# An antibody Fv against the molybdopterin synthase sulfur carrier subunit

Target, the bacterial molybdopterin synthase sulfur carrier subunit: MNAKVRVLFFGRLKDVTGLEEIYISDVKDVESLKKLLFVKFPKLSQEKFSVAINYEIIFGNENLKDNDEIALIPPVSGG

Starting Fv, with heavy chain (HC) and light chain (LC) each numbered sequentially: VH: QVQLVETGGGLVQPGGSLRLSCEASEITLSDYYMTWVRQAPGKGLEWVSLILEKRPVGLSDSLKGRFTVSRDNSKNTMNLEMNSLRAGDTAVYYCARISENSYYTIDVWGQGTTVTVSS VL: AIQLTQSPSSLSASVGDRVTITCQATHDIDNHLNWYQQKPGKAPKLLIYDASNLQTGVPSRFSGSGFGTTFTFTISSLQPEDIATYFCHQGHDPVSIFGPGTKVEIK

This is the structural model for those sequences.
Amino acid sequence: MNAKVRVLFFGRLKDVTGLEEIYISDVKDVESLKKLLFVKFPKLSQEKFSVAINYEIIFGNENLKDNDEIALIPPVSGG
Amino acid sequence: QVQLVETGGGLVQPGGSLRLSCEASEITLSDYYMTWVRQAPGKGLEWVSLILEKRPVGLSDSLKGRFTVSRDNSKNTMNLEMNSLRAGDTAVYYCARISENSYYTIDVWGQGTTVTVSS
Amino acid sequence: AIQLTQSPSSLSASVGDRVTITCQATHDIDNHLNWYQQKPGKAPKLLIYDASNLQTGVPSRFSGSGFGTTFTFTISSLQPEDIATYFCHQGHDPVSIFGPGTKVEIK
Repeated sequence: MNAKVRVLFFGRLKDVTGLEEIYISDVKDVESLKKLLFVKFPKLSQEKFSVAINYEIIFGNENLKDNDEIALIPPVSGG
Repeated sequence: QVQLVETGGGLVQPGGSLRLSCEASEITLSDYYMTWVRQAPGKGLEWVSLILEKRPVGLSDSLKGRFTVSRDNSKNTMNLEMNSLRAGDTAVYYCARISENSYYTIDVWGQGTTVTVSS
Repeated sequence: AIQLTQSPSSLSASVGDRVTITCQATHDIDNHLNWYQQKPGKAPKLLIYDASNLQTGVPSRFSGSGFGTTFTFTISSLQPEDIATYFCHQGHDPVSIFGPGTKVEIK
């Protein structure tokens, strides 16, 4: 039911979190994962990013499975 | 002038493999989001993958499991390894750069390399 | 995922005519809609980024506008060298989605 996942931070999100990756346990879906990450890293809630699960970019809420890799992909800054 | 040059296209039988390479001039590829886009004969443009920081972060659903993207920073190249090729993979393959001035705007395109999958 | 449509699919106009192409997105993409020109046998070329910004080196007869889901691309005075197919492209999300294209020809 709940999963242990690996979260990867890219670009400026590495500076925001101070990490390139983190393992998160006991999460069921992407929305739950985001909420947990925003508690751990309050400034992350101010960032815009897209989510990929195992190299598949997603657009909504998706269930998570054990050992999923979750990439948080910030857009390139616009001028 | 920034230029991207694709190589490695050719004629291959179904089930075969090809490796495409993209070389860049005047930029270091690892500093940019990069993408592969393809165009079948007489058809529109289709996204293949997005790459940043030496690793792929997204692949098209239909290509997952068959294509792999990598970078070789010592040669300043980006590669597309294509396996289990099908007739539907026949296309011109473009290497392209994402602009620093926008979210995901493609501002530089290579001239493309042609992959033809036929018996 | 975001889908794009374009209208018209093709058009034929005289040199000097004003040409307008419309792109519609299924979801709000703010201003992150780009326009590309592709001539036969050539790679696409960026003309307009983020709805209305003219790319460096692109003639001022090209322009764009729009926000949200509806976008317009205009050639104010069509020239012979503008014979091409024009594509819209959403750059809001990392998955690039292209419109089906509009083929522009000279009468």

Nothing here was measured experimentally; all structures and effects on binding are computational predictions.

## CDR-L3 and the heavy-chain loops

The first variant, LC D93A in CDR-L3, ranked worse than the starting design, which remained the template. The aspartate had rested against target F59. Alanine removed both reach and charge, but the complex could not be modelled reliably, so it was unclear which mattered.

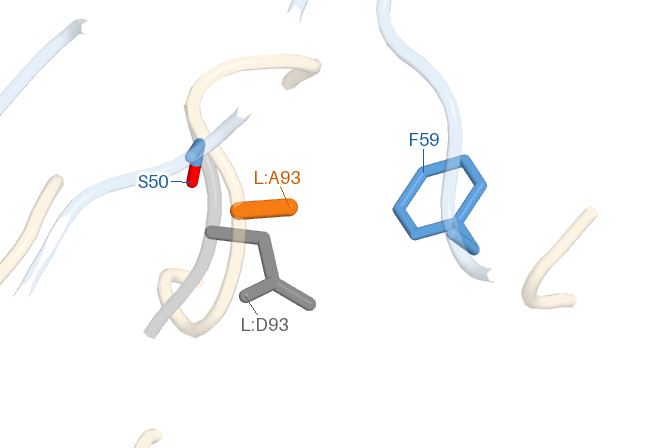
LC D93A near target S50 and F59, with the old side chain gray, the new one orange and target residues blue. Dashes in these pictures mark polar contacts in a single prediction; the text goes by what most predictions agree on, which may be fewer bonds.

HC E53G in CDR-H2, HC N101L and Y104F in CDR-H3, and LC V95P in CDR-L3 together came out behind in the prediction. HC E53 had formed a salt bridge with target K14, and HC Y104 a hydrogen bond to the target P74 backbone; neither replacement could supply those side-chain interactions. HC N101 had only grazed target S77, while LC V95 had covered target I57 and F59. With no dependable pose, no single replacement could be blamed.

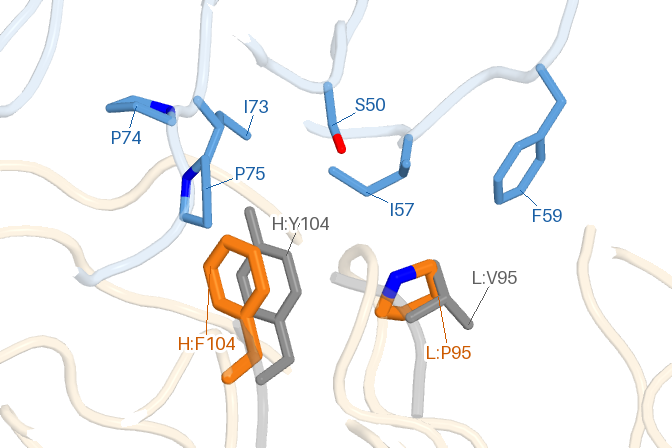
HC Y104F and LC V95P with target S50, I57, F59, I73, P74 and P75.

For LC H92Y in CDR-L3, the predicted effect was positive. Histidine had scarcely reached target K48, whereas tyrosine lay against it and formed a hydrogen bond. A ring for the lysine's carbon chain and a hydroxyl for its amine plausibly explained the gain. HC Y103 also gained contact with target S77, and this variant became the template.

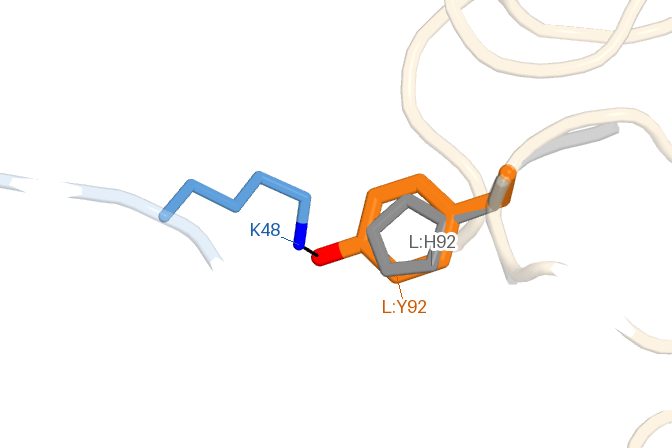
LC H92Y beside target K48.

## CDR-H3 and the target's C-terminal tail

A variant combining HC Y33D in CDR-H1, HC Y103T and Y104R, and LC P94S ranked far lower. The tyrosines had lined the target's tail from P74 to G79, and LC P94 had sat against target S50 and I57. No trustworthy pose emerged, though trading so much ring surface for polar groups probably suited this proline-rich stretch poorly.

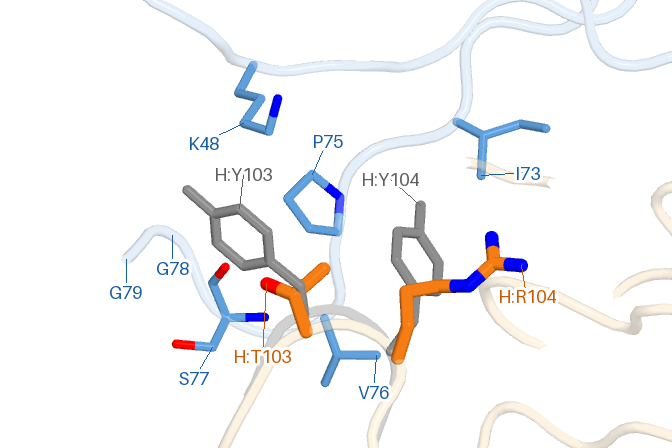
HC Y103T and Y104R, laid onto the earlier design's pose, with target K48, I73 and P75 through G79.

HC S102N was predicted to be harmful. Serine had shared a backbone-to-backbone hydrogen bond with target S77, while asparagine merely brushed target V76. HC N101 gained contact with target G78, but HC E100 lost target V76, suggesting that the larger residue had shifted the loop.

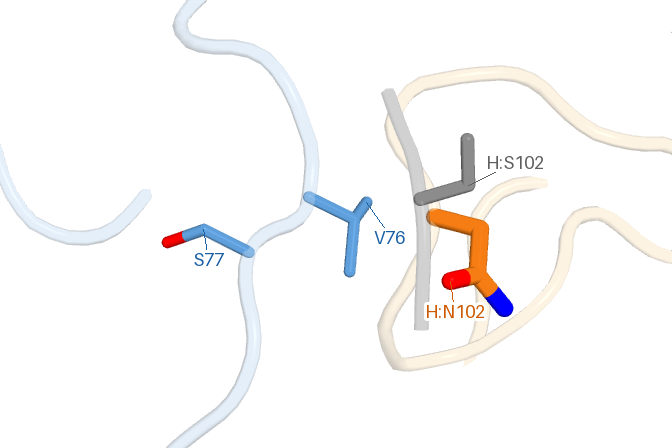
HC S102N with target V76 and S77.

HC Y103M came out far behind in the prediction. Tyrosine had spanned target K48, P75 and S77 through G79, with a backbone hydrogen bond to target V76. Methionine kept only target K48 and P75. HC S102 also lost its bond to target S77, and LC Y92 its packing against target K48, so the broad ring seemed to support its neighbours in a way a flexible chain could not.

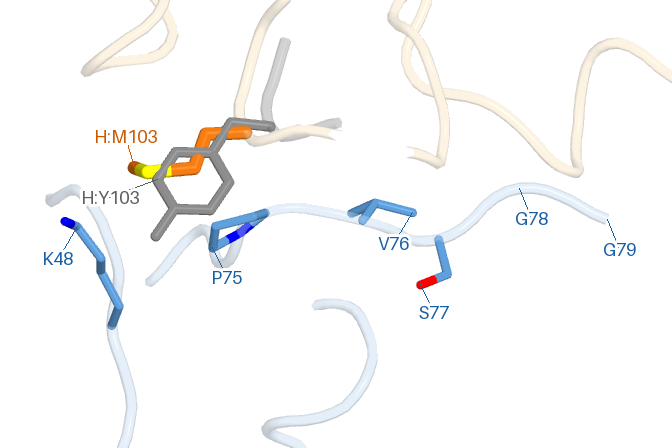
HC Y103M with target K48 and P75 through G79.

The predicted effect of HC S102K was negative. Lysine found no lasting partner, and the backbone bonds from HC 102 to target S77 and from HC Y103 to target V76 disappeared. New contacts elsewhere, including HC R55 with target Y55, did not compensate. As with asparagine, a larger side chain apparently disturbed the loop's fit, and serine stayed.

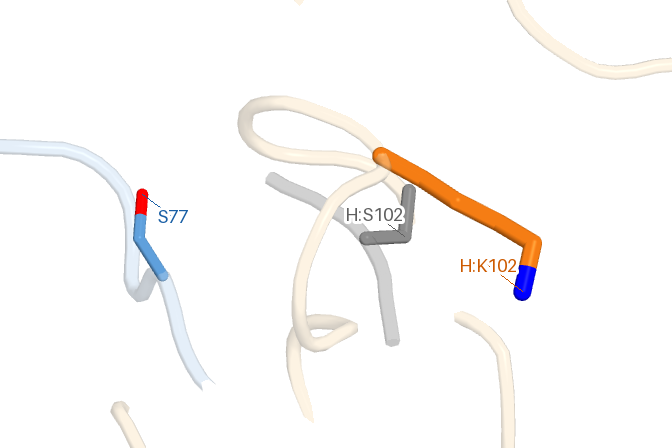
HC S102K near target S77.

## CDR-H1, CDR-H2 and the surface around target F10

Together, HC Y33R, HC V57Y in CDR-H2 and LC D93E ranked far worse. The original residues had touched target P74 and V76, F10 and I73, and F59, respectively. Each replacement was longer and might have crowded its site, but without a credible pose the cause remained open.

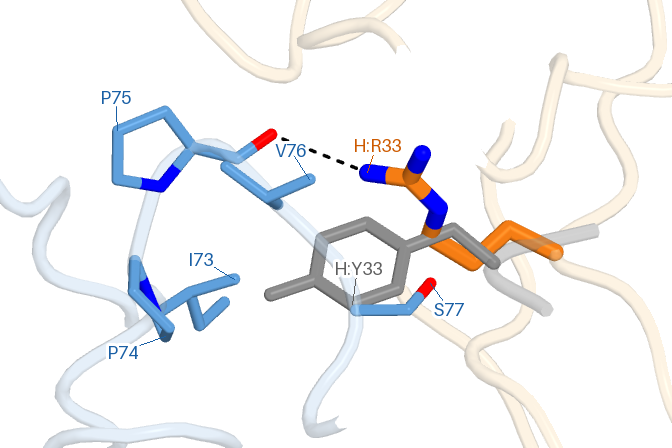
HC Y33R with target I73 through S77.

HC L52A, P56L and V57Y, all in CDR-H2, came out far ahead in the prediction and formed the next template. The pose shifted. HC A52 largely withdrew from target F10 and I73, while HC L56 took over that hydrophobic patch, added target A71 and kept the proline's contact with target Y55. HC Y57 left target F10 and I73 to form backbone hydrogen bonds with target Y55 and I57, pack against target Y55 and E56, and hydrogen-bond to the latter.

HC R55 moved away from the like charge of target R6 and bonded to target Y55, although HC E53 lost its salt bridge. Shrinking HC 52 and removing the proline may have let the loop settle differently, but the credit belonged to the group.

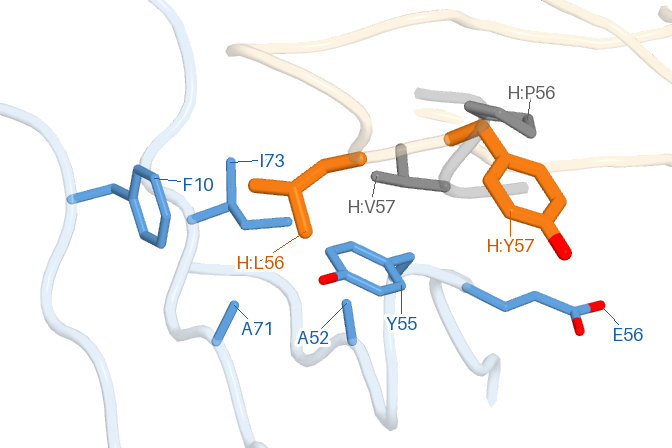
HC V57Y and P56L, with the old binder laid onto the new pose, among target F10, A52, Y55, E56, A71 and I73.

## CDR-L3 at target F59 and K48

LC V95P, now on its own, was predicted to be helpful and was carried forward. Both valine and proline lay against target F59, so the local contact did not explain the gain; proline may have stiffened the loop. At the target's tail, HC D31 and Y33 gained hydrogen bonds, while HC S102 lost its bond and HC E100 its packing. The earlier setback involving this proline had concealed a useful replacement, at least for this template.

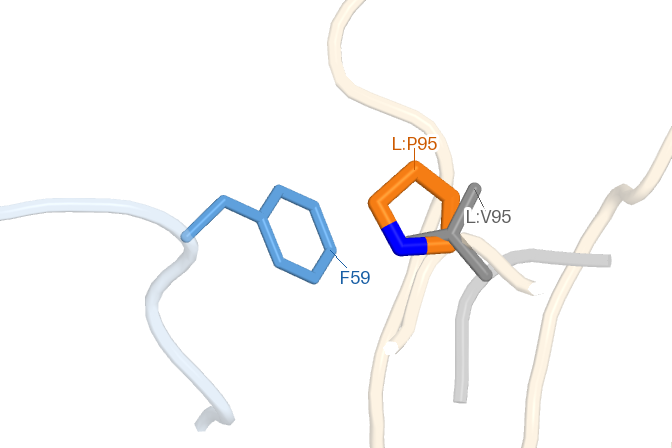
LC V95P against target F59.

LC D93N was predicted to be harmless, ranking about level with the template, and was not kept. By this stage the aspartate formed a salt bridge with target K48, and asparagine substituted a hydrogen bond. A polar partner seemed sufficient there, even without a charge.

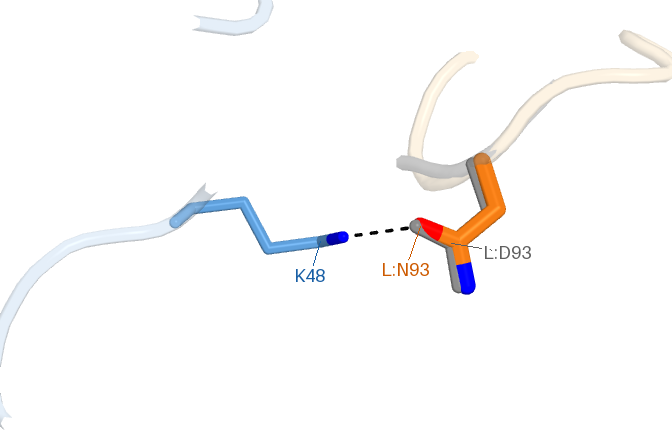
LC D93N beside target K48.

## The loops facing target K48, I57 and P75

HC Y33R, HC G58A in CDR-H2, and LC G91A and D93E in CDR-L3 jointly ranked higher, giving a new template. HC R33 gave up much of the tyrosine's packing but stayed against target S77 and hydrogen-bonded to the backbone of target P74 and P75, whose carbonyls suit arginine's donors. HC A58 packed against target I57 and F59, where glycine had only skimmed the former. LC E93 kept the salt bridge to target K48, and LC A91, like glycine, made no stable contact.

Some contacts were lost, including HC Y103 with target K48, and no replacement was isolated. Still, HC Y33R and LC D93E had both appeared in a much poorer variant, suggesting that their value depended on their surroundings.

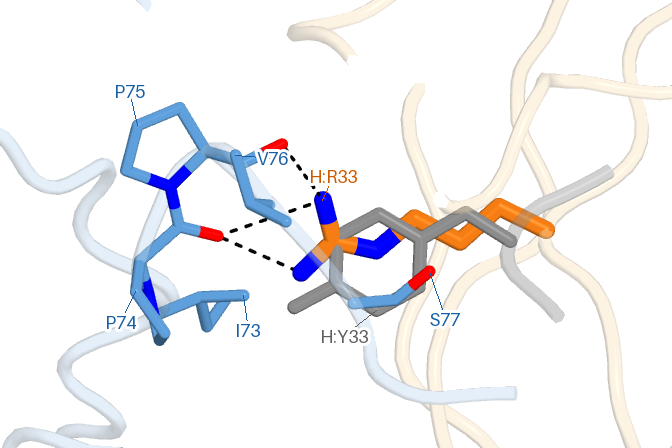
HC Y33R alongside target I73 through S77.

The predicted effect of HC A52I, HC Y103M and LC Y92W together was strongly negative, and no reliable pose was found. HC Y103 had covered target P75 and V76, and methionine there had already fared badly alone. Tryptophan lacked the hydroxyl of LC Y92, which had rested on target K48. Isoleucine at HC 52, where alanine made no steady target contact, might have crowded CDR-H2.

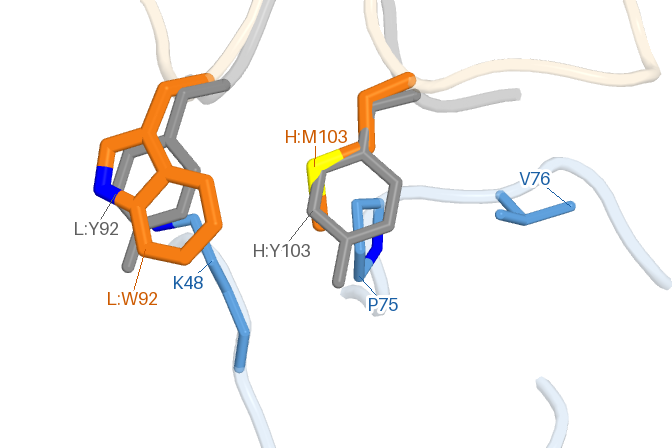
HC Y103M and LC Y92W with target K48, P75 and V76.

## CDR-H2 at target Y55 and E56

Restoring valine with HC Y57V ranked lower. The backbone bonds to target Y55 and I57 survived, as did packing against target E56, but packing against target Y55 and the hydrogen bond to target E56 vanished. HC L56 also lost target A71, and HC R33 its bond to target P74. The tyrosine side chain itself therefore appeared to contribute.

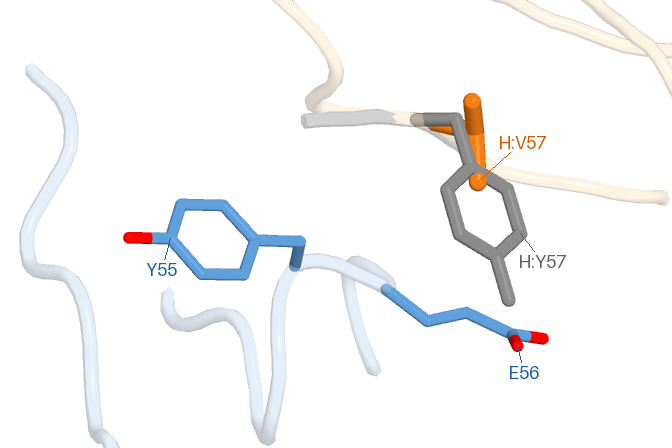
HC Y57V with target Y55 and E56.

HC Y57M came out behind in the prediction. Methionine kept and lost the same direct contacts as valine, and HC L56 and R33 again lost contacts. Extra hydrophobic length apparently could not stand in for the ring and hydroxyl, so tyrosine remained.

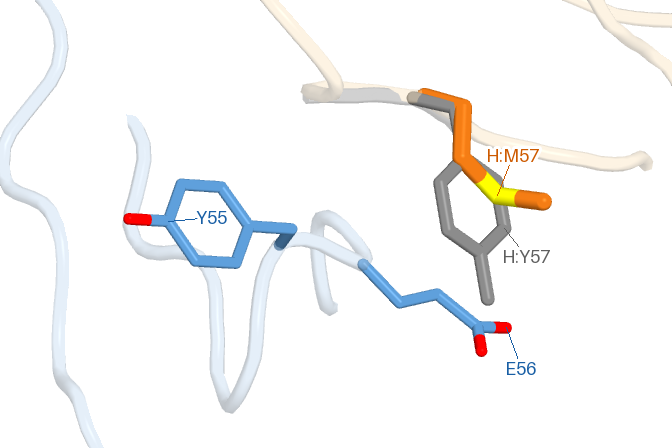
HC Y57M with target Y55 and E56.

## What the target wants from a binder

The best design carried HC Y33R, L52A, P56L, V57Y and G58A with LC G91A, H92Y, D93E and V95P. It ranked far higher than the start, with a confidently predicted interface.

Final sequence: VH: QVQLVETGGGLVQPGGSLRLSCEASEITLSDYRMTWVRQAPGKGLEWVSLIAEKRLYALSDSLKGRFTVSRDNSKNTMNLEMNSLRAGDTAVYYCARISENSYYTIDVWGQGTTVTVSS VL: AIQLTQSPSSLSASVGDRVTITCQATHDIDNHLNWYQQKPGKAPKLLIYDASNLQTGVPSRFSGSGFGTTFTFTISSLQPEDIATYFCHQAYEPPSIFGPGTKVEIK

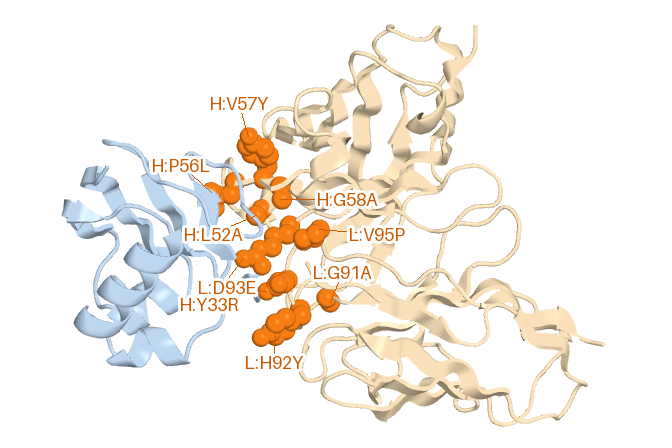
The final complex, with the target pale blue, the binder pale orange and side chains that differ from the start as orange spheres.

The predictions favored a CDR-H2 with leucine at HC 56 covering target F10, Y55, A71 and I73, and tyrosine at HC 57 engaging target Y55 and E56. Alanine at HC 52 and 58 accompanied the gains, though neither was tested alone. Target F59 was best served by proline at LC 95, and target K48 by tyrosine at LC 92 beside an acid or amide at LC 93. The target's tail suited tyrosines at HC 103 and 104 and a backbone hydrogen-bond donor at HC 33, where arginine worked in combination.

The predictions disfavored swapping the tyrosines at HC 57 or 103 for aliphatic side chains, enlarging HC S102, and trimming LC 93 to alanine.